# Single substitutions in a nanobody designed against a peroxynitrite isomerase

The starting design was a 116-residue nanobody (VHH) modelled against a peroxynitrite isomerase from a Pseudonocardiales bacterium. All structures and outcomes described here were computed, and none was measured.

Starting binder: EVQLVESGGGQVETGGSLRLSCQASGSLDDFSIAAWFRQRPGKEREFVATIWIALDAPTYGSSVKGRFTISRDNAKSTVYLQMNSLKPEDTAVYYCYARALLYRSWGQGTQVTVSS

Target, possibly one domain of the protein: MDAVTLGQGIELHAQCQPLAPLLGVWRGEGLAQYPSLLGQFRYGQQITFAHDGRPFLVYEARAWLLNSSGEVLRPAAREVGWWRVDEEETIEVVLAHMFGICEIYYGGRTGETTWELEADAIARTDTARETTAAARLYGILENGDLVYAEERALRGLPLQPHLSAQLARIAG

Co-folded model of the target and the binder:
């Protein structure tokens, strides 16, 4: 199976320059916390940002659960989508999730390597738990690692689950 | 609603140092990030530094990297900005910012003036 093409040899679209630091393949670990259920668990994750020279990035994130020793237990969440940028440098993200949710985020670059996104529209299948709000923060640390934090408001939960992760660049 | 109160601003000579403080009315562990922004005279507000609370890890804007240090003290619910090697172009109102993923808060700002 061939590696995903990251846009090698293709000039990044000028509108996507605010997202250029995100390009590549990132891999590392996160923590999912569910305070109202008194649960937390570790996960591994790989995120890919790629492009083909058009004014958007192709985005994929795959996760897997880890035990306390760092061993892989099983596959977990997967999401795919596109990060778009308009001429005013507004970031628009369209995502689909394996658990039956589609989201549209709006946001922007808040620093040279920091981005904030907030969901504007969220749709779900009949069997998916309703998500009423979502937000994501992304950054690149001084050591070059990608970090993010993500929270969703789920209908019927008094405290909301949140995820955070730190990923090293492994390609691109 | 969490309130943020900045202190430590003032006037200092070029090459000098100041430390800004931002005290939050609630626990810092409720936030994903805390940050400092500034607005220089006649300019748009610009990013200075962020600290990722869970990771205790900072990110800096290129104009302050190597001179400024962001940090925090959870026991005091306080975020700091240590500003060294100050230049006249660092003259600005400095704002504290904190973001829980689904809500955010800004401080009122504190003036820093760097004289020649």
């Amino acid at each position: 199976m061939d590696a995903v093409t990251l846009g090698q040899g293709i000039e990044l679209h000028a509108q996507c320059q605010p997202l250029a630091p995100l390009l590549g393949v990132w891999r590392g670990e996160g923590l999912a916390q569910y305070p109202s259920l008194l649960g937390q668990f570790r996960y591994g994750q790989q995120i890919t940002f790629a492009h083909d020279g058009r004014p958007f990035l192709v985005y994929e994130a795959r996760a897997w659960l880890l035990n306390s020793s760092g061993e892989v237990l099983r596959p977990a969440a997967r999401e795919v989508g596109w990060w778009r940028v308009d001429e005013e440098e507004t970031i628009e993200v369209v995502l689909a999730h394996m658990f039956g949710i589609c989201e549209i985020y709006y946001g922007g670059r808040t620093g040279e390597t920091t981005w904030e996104l907030e969901a504007d529209a969220i749709a779900r299948t009949d069997t998916a738990r309703e998500t009423t709000a979502a937000a994501r923060l992304y950054g690149i640390l001084e050591n070059g690692d990608l970090v993010y934090a993500e929270e969703r408001a789920l209908r019927g939960l008094p405290l909301q689950p949140h995820l955070s992760a730190q990923l090293a660049r492994i390609a691109g | 609603e969490v309130q943020l109160v900045e202190s430590g601003g003032g006037q200092v000579e070029t090459g000098g140092s100041l430390r800004l403080s931002c005290q939050a009315s609630g626990s810092l562990d409720d936030f994903s990030i805390a940050a400092w922004f500034r607005q220089r005279p006649g300019k748009e507000r610009e990013f200075v530094a962020t600290i990722w609370i869970a990771l205790d890890a900072p990110t800096y804007g290129s104009s302050v990297k190597g001179r400024f240090t962001i940090s925090r003290d959870n026991a005091k619910s306080t975020v700091y900005l240590q500003m060294n090697s100050l230049k006249p172009e660092d003259t600005a109102v400095y704002y504290c910012y904190a973001r829980a993923l689904l809500y955010r808060s800004w401080g009122q700002g504190t003036q820093v003036t760097v004289s020649s």

Numbering is sequential along each chain and follows no antibody scheme. Binder residues mentioned below are numbered 104 or lower, and target residues 110 or higher.

The nanobody lay across the target's β-strands. W52 in CDR2 covered target L137, Y138, G139, V147 and Y148, flanked by binder I33, L55 and A57. In CDR3, Y97, R99 and R104 engaged the acidic target pair E116 and E118, while L101 and L102 rested near target A135 and E151. From the framework, F47 met target T110 and G111, and Y60, S62 and K65 reached the target's loop residues E112 and E142.

## 1. Position 101 in CDR3

L to G at position 101 ranked better than the starting design. The leucine had lain against target A135 to L137 and A149 to E151, whereas glycine only grazed E151. Elsewhere, binder F47 and T59 gained contact with target T114, and L55 with target Q166. Removing the side chain may have let the nanobody settle more favorably. G101 was carried forward.

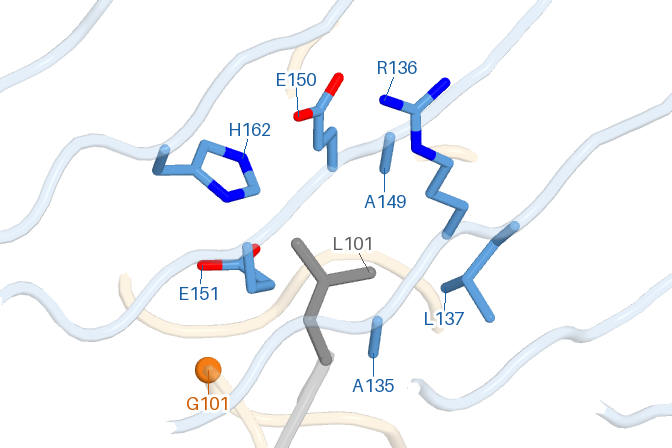
L to G at position 101 near target A135, L137, A149 and E151, with the old side chain in gray, the new in orange and target residues in blue. Each close-up shows one of several predicted models, with close polar atoms joined by dashes; the text goes by what most predictions agree on, which may be fewer bonds.

## 2. Position 32 in CDR1

S to Y at position 32 ranked worse than the best design so far. Serine had formed a hydrogen bond with target E151. Tyrosine kept it, added another to H162 and leaned on L137, A149 and H162. However, the binder lost the contacts with target T114 and Q166 gained in step 1, suggesting that the ring was accommodated at a cost elsewhere.

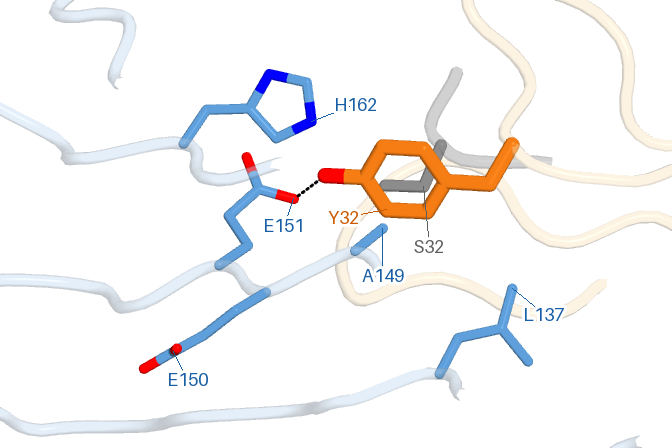
S to Y at position 32, beside target L137, A149, E151 and H162.

## 3. Position 52 in CDR2

With W to L at position 52, the design ranked far worse. The model could no longer place the binder reliably, so leucine's contacts were unknown. Tryptophan had spread over target L137 to G139, V147 and Y148. A smaller, branched side chain probably could not cover this patch, where glycine leaves room for a flat ring.

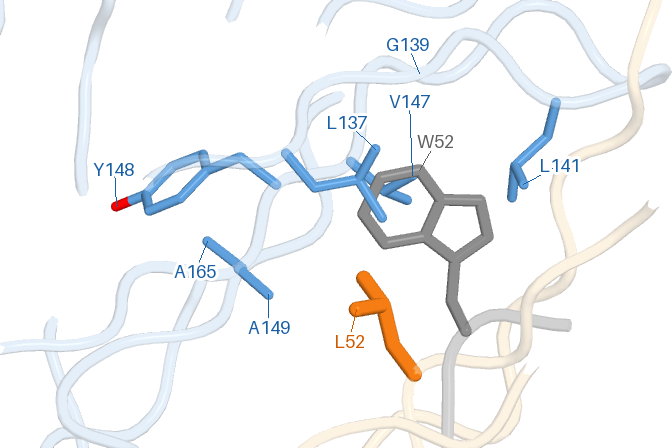
W to L at position 52, with target L137, G139, V147 and Y148.

## 4. Position 32 in CDR1

S to R at position 32 left the ranking about the same. Arginine replaced the hydrogen bond to target E151 with a salt bridge, bonded to the backbone of L163 and lay against L137 and A149. Binder W52 and L102 gained contact with target L141 and L159, respectively, but the T114 and Q166 contacts disappeared. Gains and losses apparently balanced, and serine was retained.

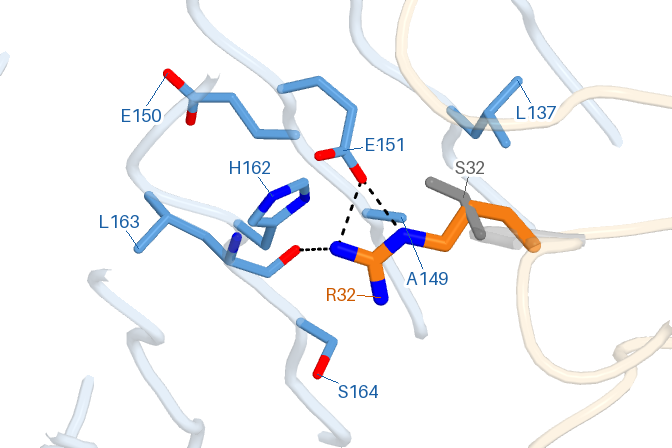
S to R at position 32, among target L137, A149, E151 and L163.

## 5. Position 57 in CDR2

The substitution of A to S at position 57 ranked worse. Both residues touched target L141. In the variant, binder W52 also reached L141, while F47 and T59 lost target T114. A hydroxyl set against leucine gives up water without gaining a hydrogen-bond partner, which may explain the preference for alanine.

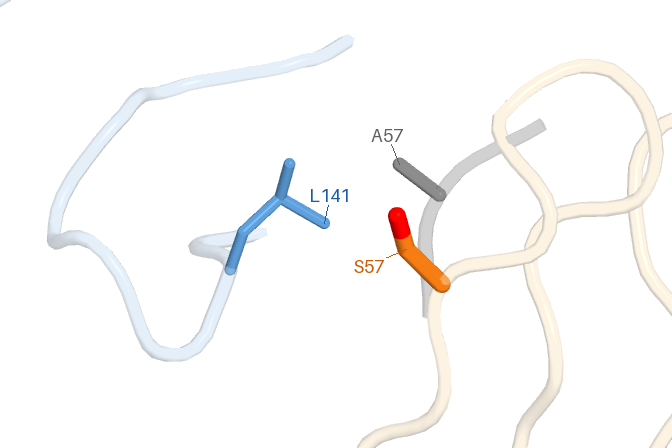
A to S at position 57, next to target L141.

## 6. Position 104 in CDR3

R to L at position 104 ranked far worse. Arginine had formed a salt bridge with target E118, and the leucine variant had no dependable predicted placement. Leucine offers a carboxylate neither a positive charge nor a hydrogen bond, so the loss of this pairing was a likely cause.

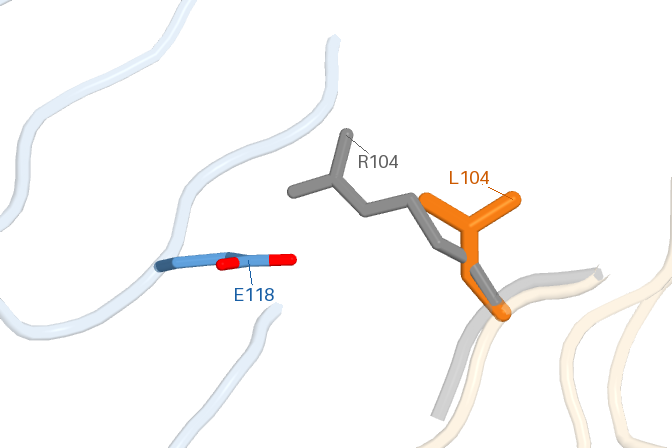
R to L at position 104 near target E118, with the variant laid onto the earlier design's pose.

## 7. Position 101 in CDR3

After G to K at position 101, the design ranked worse. Like glycine, lysine only brushed target E151, and it formed no salt bridge despite the complementary charge. Binder F47 lost target T110 and T114, and L55 lost Q166, although W52 gained L141. As with leucine, a long side chain here seemed to disturb the wider fit.

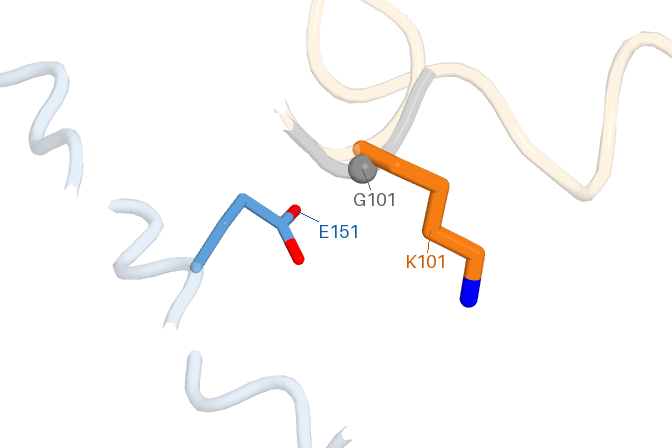
G to K at position 101, beside target E151.

## 8. Position 32 in CDR1

S to H at position 32 ranked worse than the best design so far. Histidine preserved the hydrogen bond to target E151 and pressed against A149 and E151. Binder W52 gained target L141, but F47 and T59 lost T114, and K65 no longer rested on E142. As with tyrosine, the ring's extra local contact apparently did not offset losses farther away.

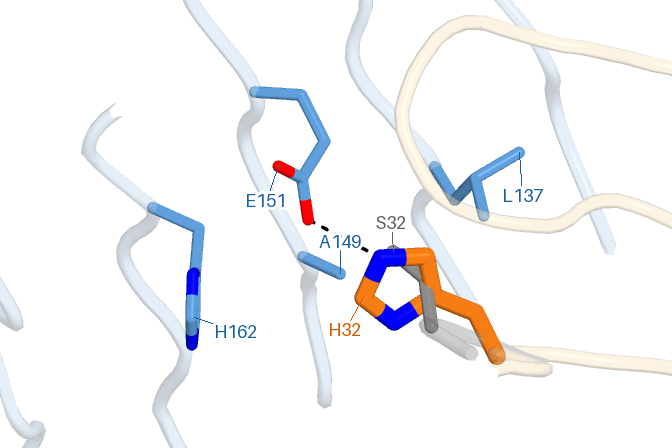
S to H at position 32, with target L137, A149, E151 and H162.

## 9. Position 58 in CDR2

P to A at position 58 ranked better. Proline had made only marginal contact with target L141 and E142, and alanine only with L141. Binder L55 shifted from target Q166 to S164. These small changes did not clearly explain the gain, though removing proline's backbone constraint may have eased CDR2 into place. A58 was carried forward with G101.

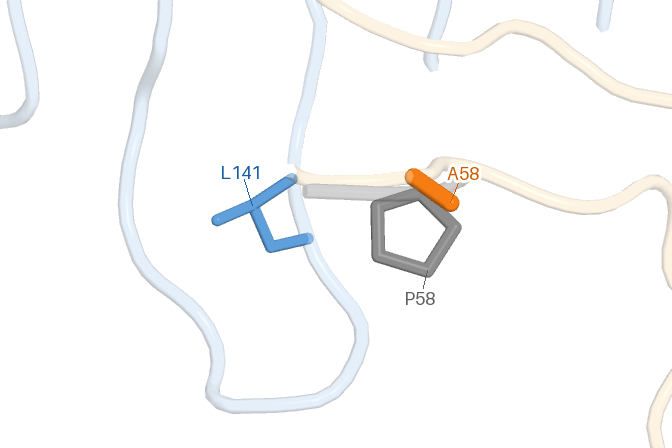
P to A at position 58, near target L141.

## 10. Position 99 in CDR3

The variant with R to Y at position 99 ranked better. Arginine had formed salt bridges with target E116 and E118 and touched L137. Tyrosine hydrogen-bonded to E118 and lay against E118, A135, L137 and E151. Meanwhile, binder R104 added a salt bridge to target E116 and settled against E118. The ring probably filled the site more fully while R104 served both acids. Y99 joined A58 and G101 in the best design so far.

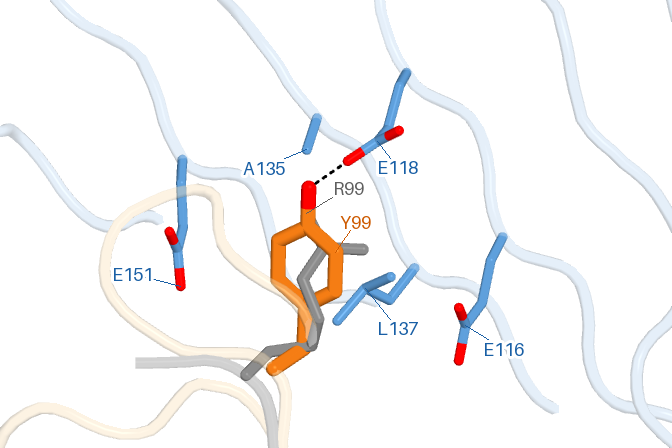
R to Y at position 99, among target E116, E118, A135, L137 and E151.

## 11. Position 52 in CDR2

W to F at position 52 ranked about the same. Phenylalanine covered target L137 to G139, V147 and Y148, missing only A149, which tryptophan by then also reached. Binder T59 traded target T114 for L141, S32 gained packing against E151, and Y60 lost it against E142. Together with step 3, this suggested that the patch needed an aromatic face, though not necessarily an indole. Tryptophan was kept.

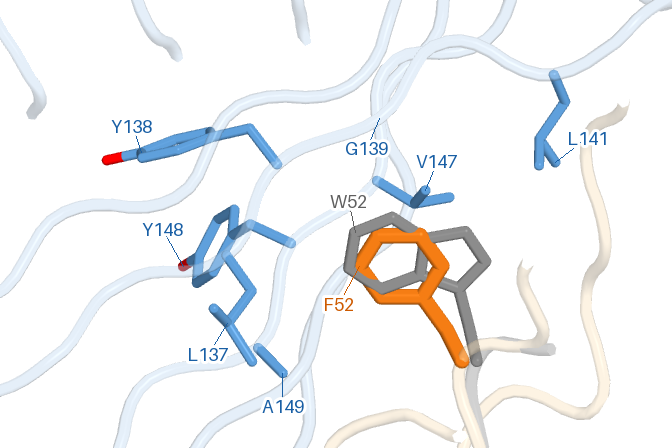
W to F at position 52, over target L137, G139, V147, Y148 and A149.

## 12. Position 104 in CDR3

For R to H at position 104, the ranking was far worse. Arginine had bridged target E116 and E118, and with histidine the model found no convincing arrangement of the complex. Histidine is shorter and mostly uncharged at neutral pH, so it probably could not pair with the acids in the same way.

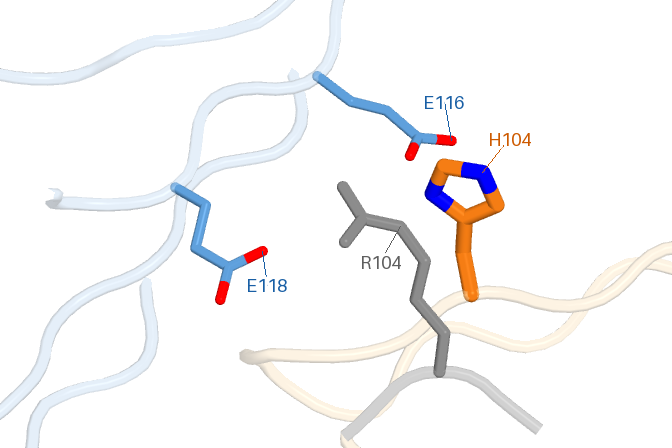
R to H at position 104 near target E116 and E118, with the variant superposed on the earlier design's pose.

## 13. Position 101 in CDR3

G to D at position 101 ranked worse. Glycine by then formed a backbone hydrogen bond with target E151, and aspartate kept it, so the contacts did not explain the decline. Repulsion from E151 was possible, but leucine and lysine had also ranked below glycine. A need for little bulk or a flexible backbone fitted these results better than charge alone.

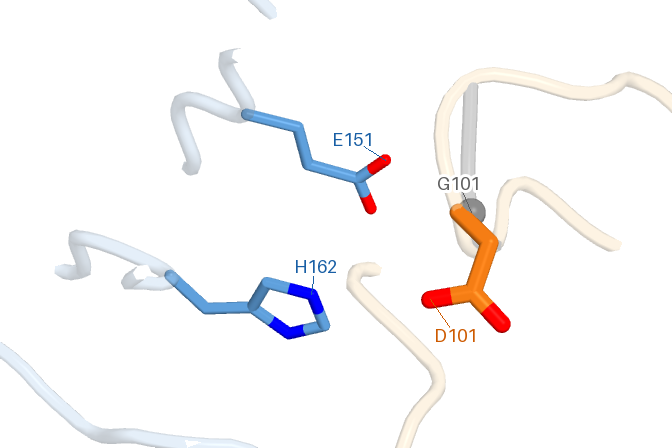
G to D at position 101, with target E151 and H162.

## 14. Position 32 in CDR1

S to N at position 32 ranked far worse. Asparagine touched target A149 but lost the hydrogen bond to E151. Binder F47 lost target T110 and T114, and W52 lost A149, while W52 and T59 gained L141 and Y99 gained E116. Of the residues tried here, only asparagine lacked a polar link to E151, which may have contributed to the large drop.

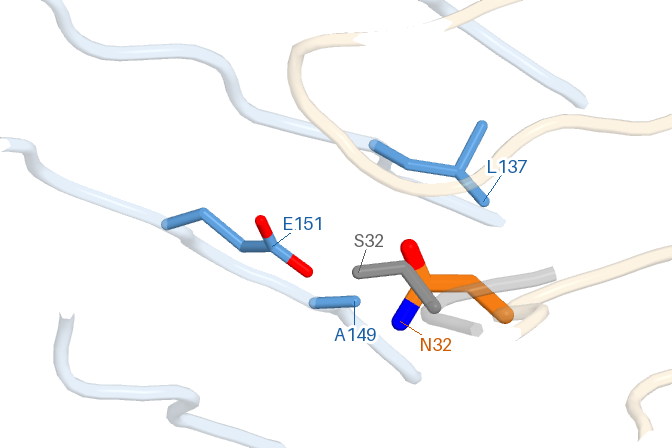
S to N at position 32, beside target L137, A149 and E151.

## 15. Position 99 in CDR3

Y to F at position 99 made little difference to the ranking. Phenylalanine gave up the hydrogen bond and packing with target E118 but stayed against A135, L137 and E151. The hydroxyl thus appeared dispensable, pointing to the ring as the source of the gain in step 10. Tyrosine remained in place.

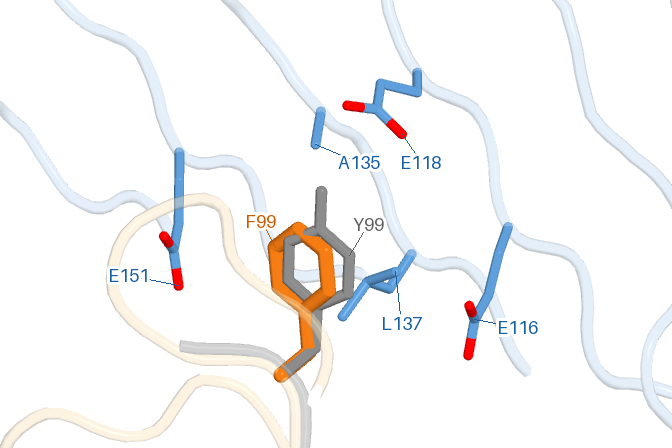
Y to F at position 99, with target E116, E118, A135, L137 and E151.

## 16. Position 104 in CDR3

The substitution of R to N at position 104 ranked far worse. The position of the binder became uncertain, leaving no contacts to compare with arginine's salt bridges to target E116 and E118. Asparagine can donate hydrogen bonds but is short and neutral, so polarity alone appeared insufficient.

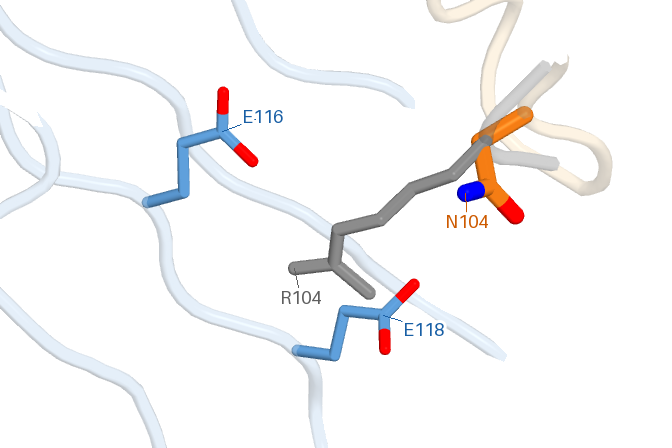
R to N at position 104 near target E116 and E118, with the variant placed on the earlier design's pose.

## 17. Position 99 in CDR3

Y to I at position 99 ranked far worse than the best design so far. Isoleucine retained only target L137, losing E118, A135 and E151. Binder F37 and F47 also lost target T110 and T114, respectively, and T59 lost its hydrogen bond to the backbone of target I140. This short, β-branched side chain probably lacked both the flat face of a ring and the reach and charge of arginine.

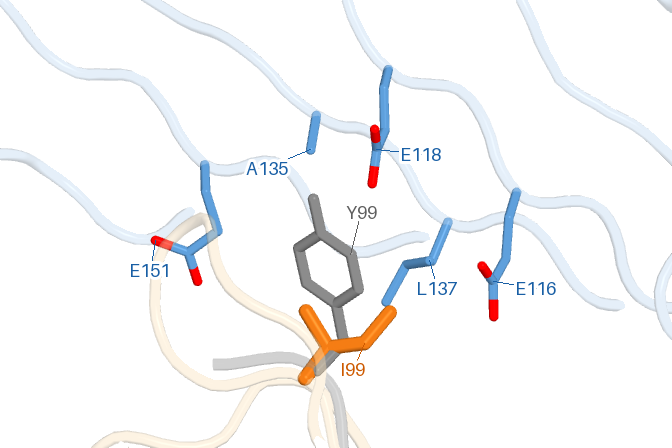
Y to I at position 99, near target E116, E118, A135, L137 and E151.

## The final design and what the predictions favor

The best design overall came from step 10 and combined L to G at position 101, P to A at position 58 and R to Y at position 99. It ranked far better than the start and its interface was predicted with confidence, although whether it binds is unknown.

Final binder: EVQLVESGGGQVETGGSLRLSCQASGSLDDFSIAAWFRQRPGKEREFVATIWIALDAATYGSSVKGRFTISRDNAKSTVYLQMNSLKPEDTAVYYCYAYAGLYRSWGQGTQVTVSS

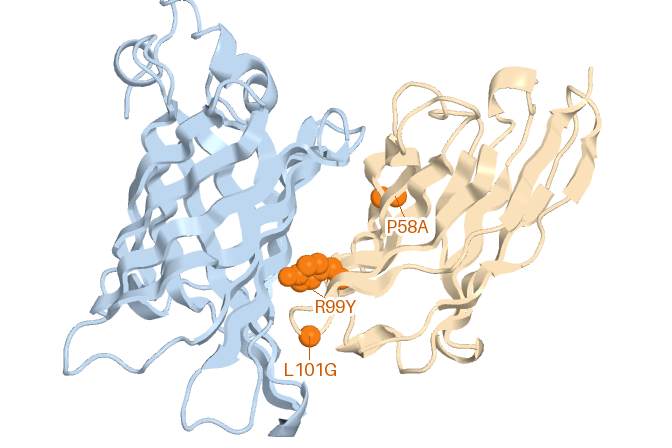
The whole final complex, with the target in pale blue, the binder in pale orange and side chains that differ from the start as orange spheres.

Against this target, the predictions favored an interface carried by two aromatic residues and an arginine. Binder position 52 needed W or F over the target patch around L137, G139 and V147. Position 99 did best with Y or F against target A135, L137 and E151. Position 104 needed R, with its long reach and positive charge, facing target E116 and E118.

Around these, the predictions favored G at binder position 101, A at 57 and 58, and S or R at 32 to maintain a polar link with target E151. Other contacts, including those of binder F47, Y97 and L102, were present in the final model, but those positions were never varied.

The choices to avoid were branched aliphatic residues in place of the rings at 52 and 99, shorter neutral residues at 104, added side chains at 101, a hydroxyl at 57, and Y, H or N at 32. Extra contacts at a single position did not reliably improve the ranking, and often came with losses elsewhere in the interface.